Q: The target is a PCI domain-containing protein from Ogataea.

Target sequence: MRNTYSLQFNEYGDVWRQNPTAVSELFAFGTVSDYMNNKALLGELTDHQLLKLRQLTLMSLARQKTLSFDTVAEQLACSDVVRTLALLARTPLLELEIDELAGQVTVKKASPRDIWVHGDPKTTFTKPLKINDLLKELNYDTETATSTLKRRLES

Starting minibinder: MKLLAIIEVKINGKPRLALAVLMSSGYYSPIYPLNKDVKEGEEIELDLDGEKYRAIRVPKDMVVLN

Modelled complex:
Amino acid sequence: MRNTYSLQFNEYGDVWRQNPTAVSELFAFGTVSDYMNNKALLGELTDHQLLKLRQLTLMSLARQKTLSFDTVAEQLACSDVVRTLALLARTPLLELEIDELAGQVTVKKASPRDIWVHGDPKTTFTKPLKINDLLKELNYDTETATSTLKRRLES
Amino acid sequence: MKLLAIIEVKINGKPRLALAVLMSSGYYSPIYPLNKDVKEGEEIELDLDGEKYRAIRVPKDMVVLN
């Protein structure tokens, strides 16, 4: 069993693929904003579920190198940004540097959220991350990565 | 054609294979679970969202996760 703030690769993606409901789609690919805009479809989340959704939303935001406190407050629907970030960033998948005087967060490390690939069930209200967009965001240098990987495997 | 890694990860406490990218840091970041059984050192071809990729299963002892 995991504590409230643990996250794992593809934790929700597999659940959704096996049983694509609105709620499973939300936790695989969605955000707090998706929830607020689709409450009639999703119903009321528990406090525990909402806390997890805020953490997943933070993982989505953390694809950017910097975030303003205003963006965080708006997208996580929270008033105490520093306290919220301190709670939600208790995962090895995320490392933040908080500048309270500047009102800014620098993302030192962030694992991507689950991706959607053609052939997966269709999403109905979320906009999941796709492989090409992820590789572009990572500035994936195919030649360097290929050369390094081949060198490691030749031993 | 882009080359991806295939690494072993844990998903819900169970070992699974996943596609991964080799980061400039030298660590692997998993990106998508893989249902195919691929032997260490084996290369496969995948068609993902209309583009073709190569993917090579990396031996477990060579993987450092980010």

All structures and changes in binding here come from computation, not measurement. What does Lys2Pro/Lys10Glu do to the binder?

A: It is predicted to be beneficial and becomes the baseline, the design that further substitutions build on. In a binder loop, Lys2 lay against target Thr142, whereas Pro2 meets target Thr146 and Leu149, a helical surface that may suit its nonpolar ring. Position 10, in the first strand, has no stable contact either way. The binder also shifts, so neither substitution can take sole credit.

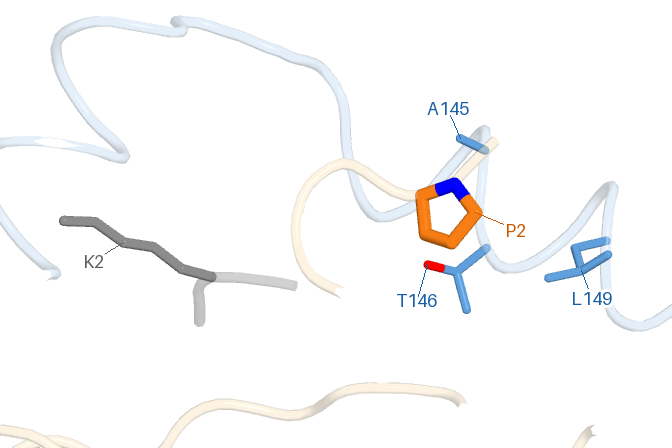
Lys2Pro near target Ala145, Thr146 and Leu149, with the old binder overlaid on the new pose, the old side chain gray, the new one orange and target residues blue. The close-ups each come from a single predicted structure, whose polar contacts are dashed; only those that persist from model to model count as bonds in the text.

Q: What about Tyr27Leu/Ile31Leu, in the third strand?

A: That ranks lower and is dropped. Binder Tyr27 touched target Lys109 and hydrogen-bonded to Ser111; leucine has no hydroxyl and keeps neither contact. At binder position 31, leucine trades target Pro112, Ile115 and Leu134 for Ile131. Either change could account for the decline.

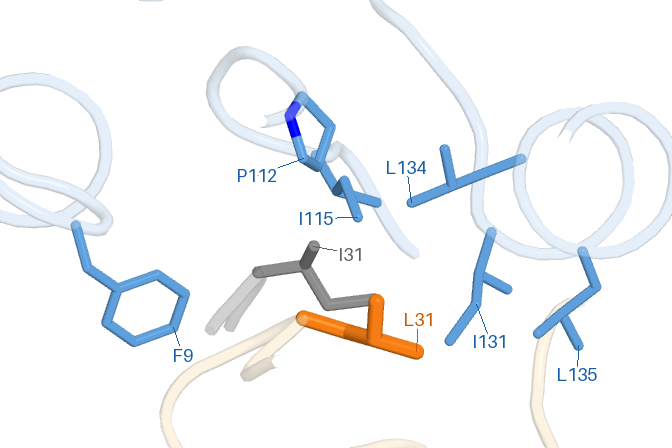
Ile31Leu among target Pro112, Ile115, Ile131 and Leu134.

Q: How does Leu48His fare in the fourth strand?

A: Predicted binding is far weaker, so leucine stays. Binder Leu48 rested against target Ile131 and shared a backbone hydrogen bond with target His118. Histidine reaches target Val117 and Ile131, but the bond disappears and the binder moves. A polar ring probably fits these aliphatic neighbours poorly.

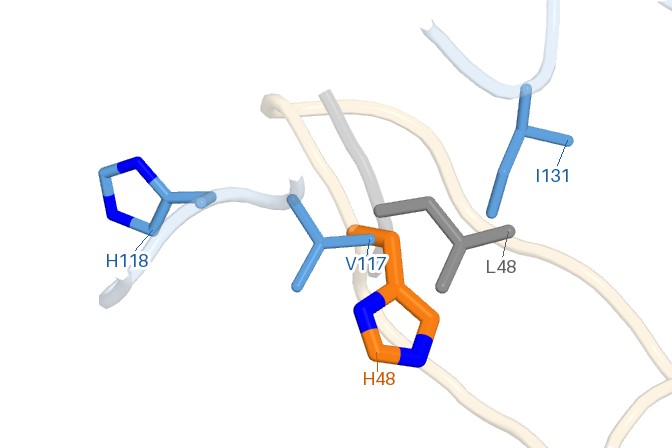
Leu48His beside target Val117, His118 and Ile131.

Q: And Ile31Met/Tyr32Glu, in the third strand?

A: The predicted effect is strongly negative, and the baseline holds. Binder Ile31 had nonpolar partners, while Tyr32 lay against target Arg17, Ile115 and Val117 and hydrogen-bonded to Asp120. Glutamate would remove the ring and bring a negative charge near that aspartate. This is only a possible cause, since the variant cannot be placed reliably.

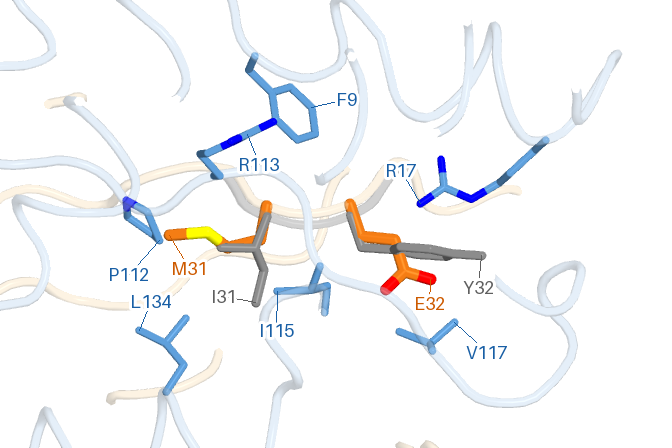
Ile31Met/Tyr32Glu overlaid on the earlier pose, near target Arg17, Pro112, Ile115, Val117 and Leu134.

Q: What comes of Met23Lys/Pro33Ser?

A: It ranks far lower and is discarded. In the binder's second strand, Met23 touched target Pro112 and Leu138; in the third, Pro33 touched target Phe9 and Asn10. Both replacements are more polar, which might disfavor those contacts, but there is no dependable model of the new complex.

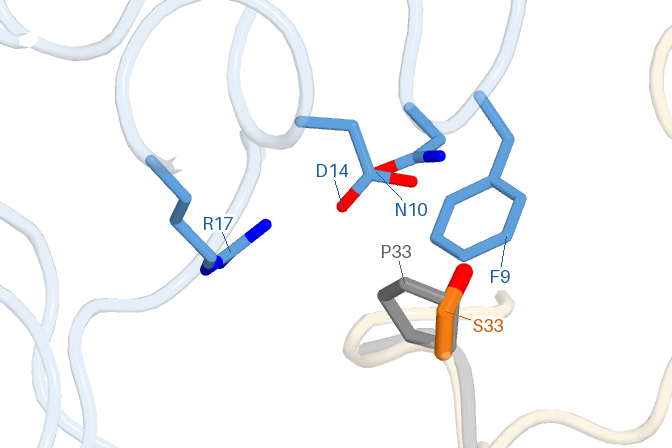
Pro33Ser overlaid on the earlier pose, with target Phe9, Asn10, Asp14 and Arg17.

Q: What if the step is Tyr32Asn/Asp49Glu?

A: This is predicted to be highly deleterious, so neither is kept. Asparagine is probably too short to span the target surface that binder Tyr32 covers, from Ile115 to Asp120. Binder Asp49, in a loop, only grazed target His118, Ile131 and Asn132. The variant's placement is too uncertain to describe new contacts.

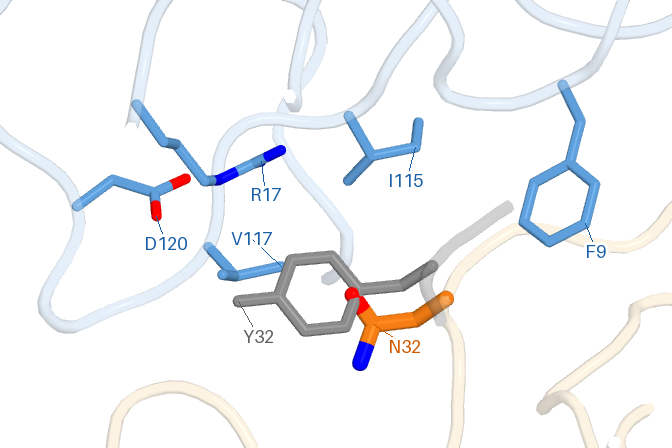
Tyr32Asn with target Arg17, Ile115, Val117 and Asp120.

Q: How about Ser29Val/Asp49Glu?

A: The variant is predicted to bind more weakly and is set aside. In the binder's third strand, Val29 still touches target Pro112 but cannot make serine's hydrogen bond to target Ser111. The longer binder Glu49 reaches target Lys130 and Ile131. The pose changes too, so the missing bond is just one candidate explanation.

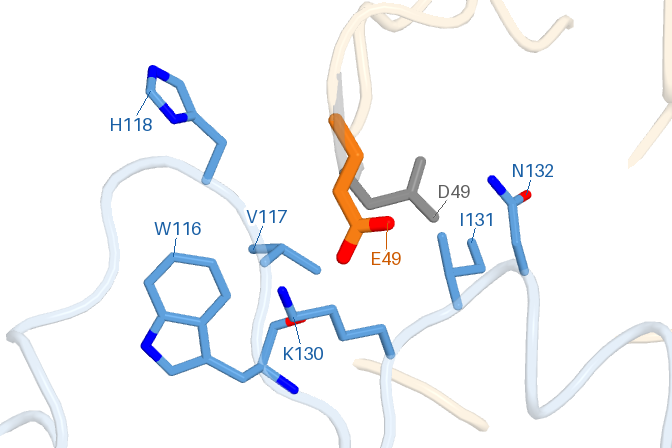
Asp49Glu near target His118, Lys130, Ile131 and Asn132.

Q: Where does Glu43Arg/Asp49Thr rank?

A: It ranks lower, leaving the baseline in place. Binder Glu43, in the fourth strand, formed a salt bridge with target Lys150. Arginine reverses the charge and finds no lasting partner, a plausible cost. Binder Thr49 merely brushes target His118.

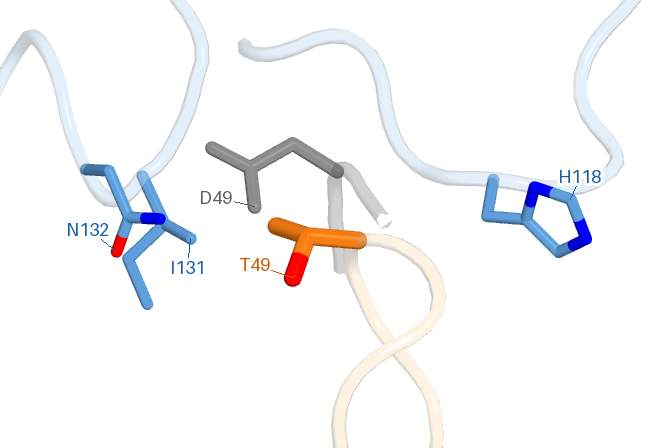
Asp49Thr beside target His118, Ile131 and Asn132.

Q: What happens with Ala5Pro/Ala18Tyr?

A: Predicted binding is stronger, and both are carried forward. In the binder's first strand, Ala5 had no stable contact, while Pro5 settles against the nonpolar target Leu149. In the second strand, Ala18 touched target Phe9, whereas Tyr18 lightly meets target Asn10, Glu11 and Asp14. Binder Leu3 also moves from target Leu138 to Thr146 and Leu149. Better coverage of that helix may help, though the two substitutions are not separated.

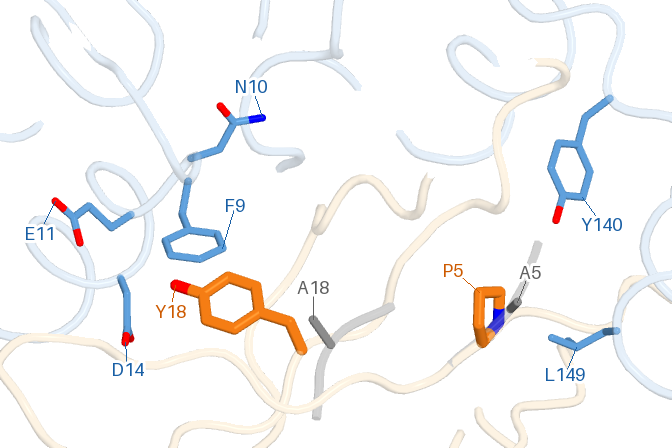
Ala5Pro/Ala18Tyr with target Phe9, Asn10, Glu11, Asp14 and Leu149.

Q: What does Ser29Gln do alone?

A: Its predicted effect is positive, and it joins the baseline. Both side chains touch target Pro112, and in the preceding baseline serine already lacks its bond to target Ser111. The local contacts therefore don't explain the gain. Elsewhere, binder Leu3 gains a backbone hydrogen bond to target Thr146, while binder Ile31 loses one with target Ile115.

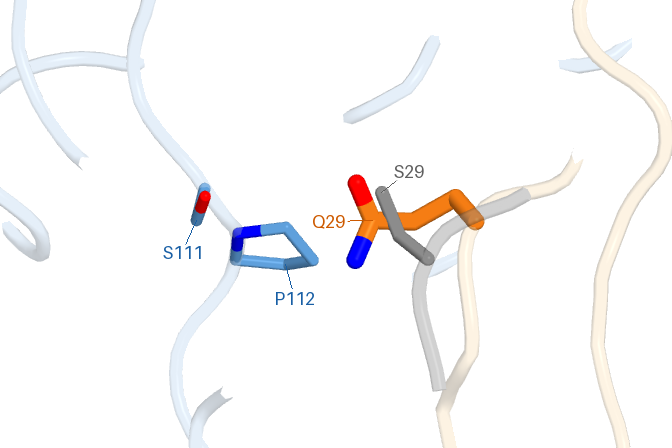
Ser29Gln beside target Ser111 and Pro112.

Q: And Leu3Lys/Ile11Leu, both in the first strand?

A: The pair is predicted to bind much more weakly and is dropped. Binder Leu3 nestled against target Thr146, Leu149 and Lys150. Lysine keeps the backbone bond but puts a positive charge near target Lys150, suggesting repulsion. Binder Leu11 retains target Glu11 but loses Phe9, and the backbone bond from binder Leu22 to target Tyr140 also goes.

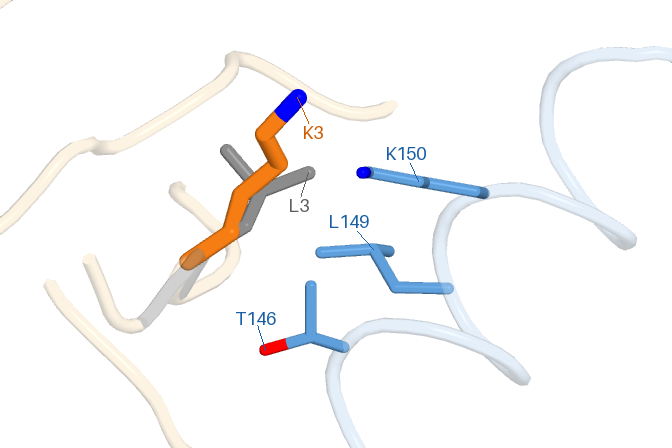
Leu3Lys against target Thr146, Leu149 and Lys150.

Q: What is predicted for Arg16His/Ile31Val?

A: It ranks much lower, so the baseline stands. Binder Arg16, in the second strand, made a salt bridge with target Asp14, which the shorter, mostly uncharged histidine does not replace. The smaller binder Val31 keeps target Leu134 but loses Ile131. A new hydrogen bond from binder Tyr18 to target Asp14 apparently fails to compensate.

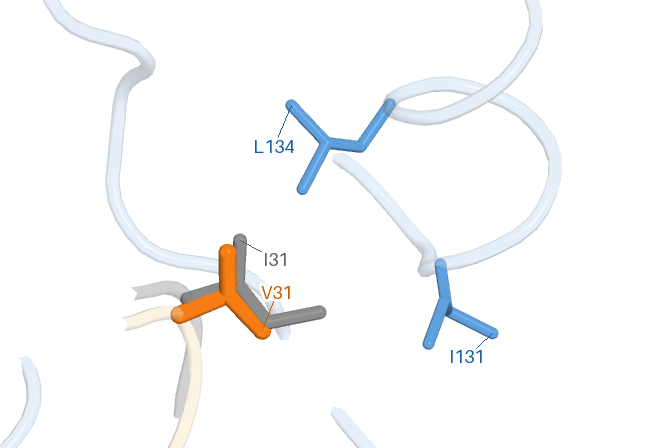
Ile31Val next to target Ile131 and Leu134.

Q: How does Val21Leu/Pro33Asn turn out?

A: This step is predicted to be beneficial and sets a new baseline. In the binder's second strand, Leu21 keeps valine's contact with target Tyr140 and also reaches target Leu135. Binder Asn33 touches target Asp14, as proline did just before. The longer hydrophobic side chain may fill space better, but its contribution is not isolated.

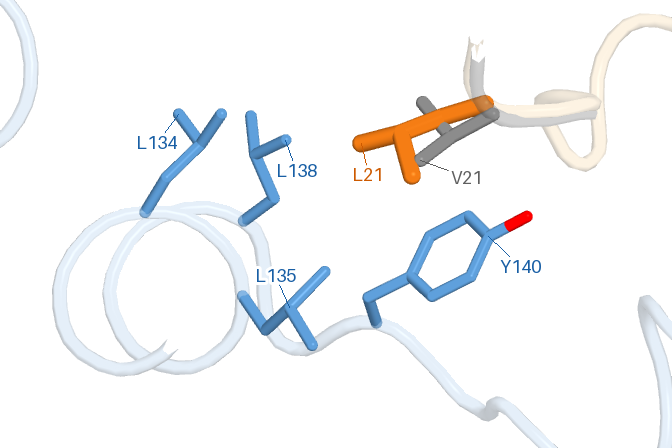
Val21Leu among target Leu134, Leu135, Leu138 and Tyr140.

Q: What about Arg16Gln/Asp49Tyr?

A: Predicted binding is much weaker, and both are rejected. Neutral Gln16 on the binder only skims target Asp14, without the salt bridge. Binder Tyr49 gains contact with target Trp116 and a hydrogen bond to Lys130, but gives up aspartate's bond to the target His118 backbone. Both steps that remove binder Arg16 fare badly, suggesting its charge matters, although each includes another substitution.

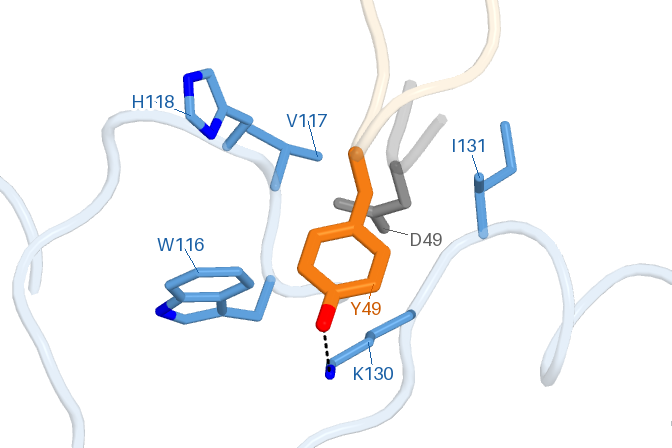
Asp49Tyr near target Trp116, His118 and Lys130.

Q: What is the effect of Tyr28Phe, in the third strand?

A: It is predicted to be neutral, and tyrosine stays. Removing the hydroxyl removes a hydrogen bond to target Arg152, leaving the ring in faint contact with target Leu149 and Arg152. Either that bond adds little, or a new contact between binder Val58 and target Leu153 offsets it.

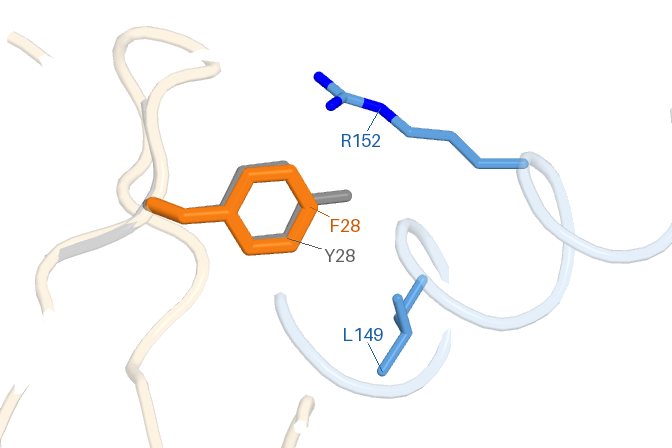
Tyr28Phe beside target Leu149 and Arg152.

Q: And Leu4Ile/Tyr32Asn?

A: The predicted effect is sharply negative, so neither is adopted. Binder position 4, in the first strand, only grazes the target with either residue. Binder Asn32 touches target Ile115 and bonds to its backbone, but loses tyrosine's contacts with target Arg17, Val117 and Asp120, and the binder shifts. Losing the tyrosine seems the likelier cause, in keeping with its other replacements.

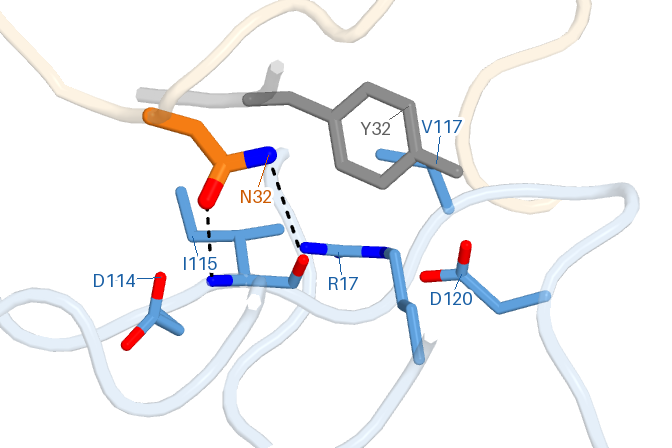
Tyr32Asn among target Arg17, Ile115, Val117 and Asp120.

Q: What does Glu51Lys do in the fifth strand?

A: Predicted binding is essentially unchanged, and the baseline remains. Either side chain only brushes target Asn132, so this position is probably too peripheral for the charge reversal to matter.

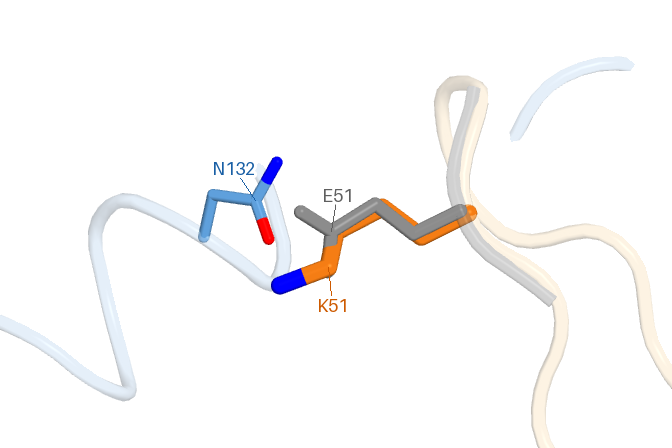
Glu51Lys near target Asn132.

Q: Which design is best overall?

A: The one carrying Lys2Pro/Ala5Pro/Lys10Glu/Ala18Tyr/Val21Leu/Ser29Gln/Pro33Asn. It ranks far higher than the start, and its interface is predicted with confidence.

Its sequence: MPLLPIIEVEINGKPRLYLALLMSSGYYQPIYNLNKDVKEGEEIELDLDGEKYRAIRVPKDMVVLN

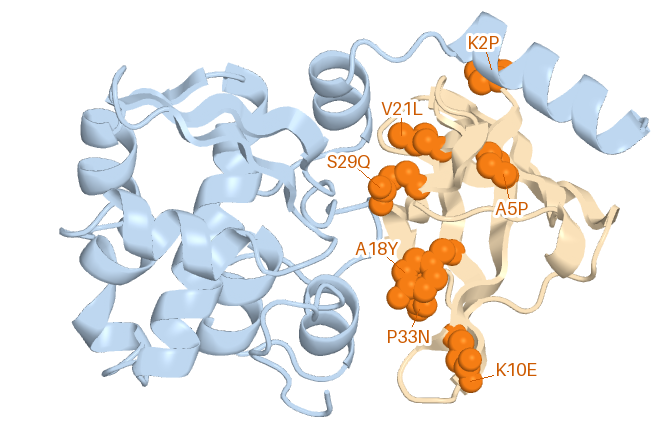
The whole final complex, with the target pale blue, the binder pale orange and side chains that differ from the start as orange spheres.

Q: So what does this target want from a binder?

A: The predictions favor nonpolar side chains along its helices: binder Leu3, Pro5 and Leu22 around target Leu149, binder Leu21 against target Leu135 and the loop residue Tyr140, binder Ile31 on target Leu134, and binder Leu48 on target Ile131 and nearby Val117. Backbone hydrogen bonds from the binder to target Tyr140, Thr146 and Arg152 accompany this packing.

They also favor a few matched polar groups. Binder Tyr32 offers a ring to target Ile115 and Val117 and a hydrogen bond to Asp120, binder Arg16 pairs with target Asp14, and binder Asp49 bonds to the target His118 backbone. Much of this evidence comes from paired substitutions, but glutamine at binder position 29 is favored over serine on its own, while position 28 tolerates phenylalanine and 51 tolerates lysine.

On the binder, the predictions argue most directly against histidine at 48. Less directly, they disfavor replacing Tyr32 or Arg16, changing Ile31 even conservatively, and placing positive charge at 3 or 43, near target Lys150.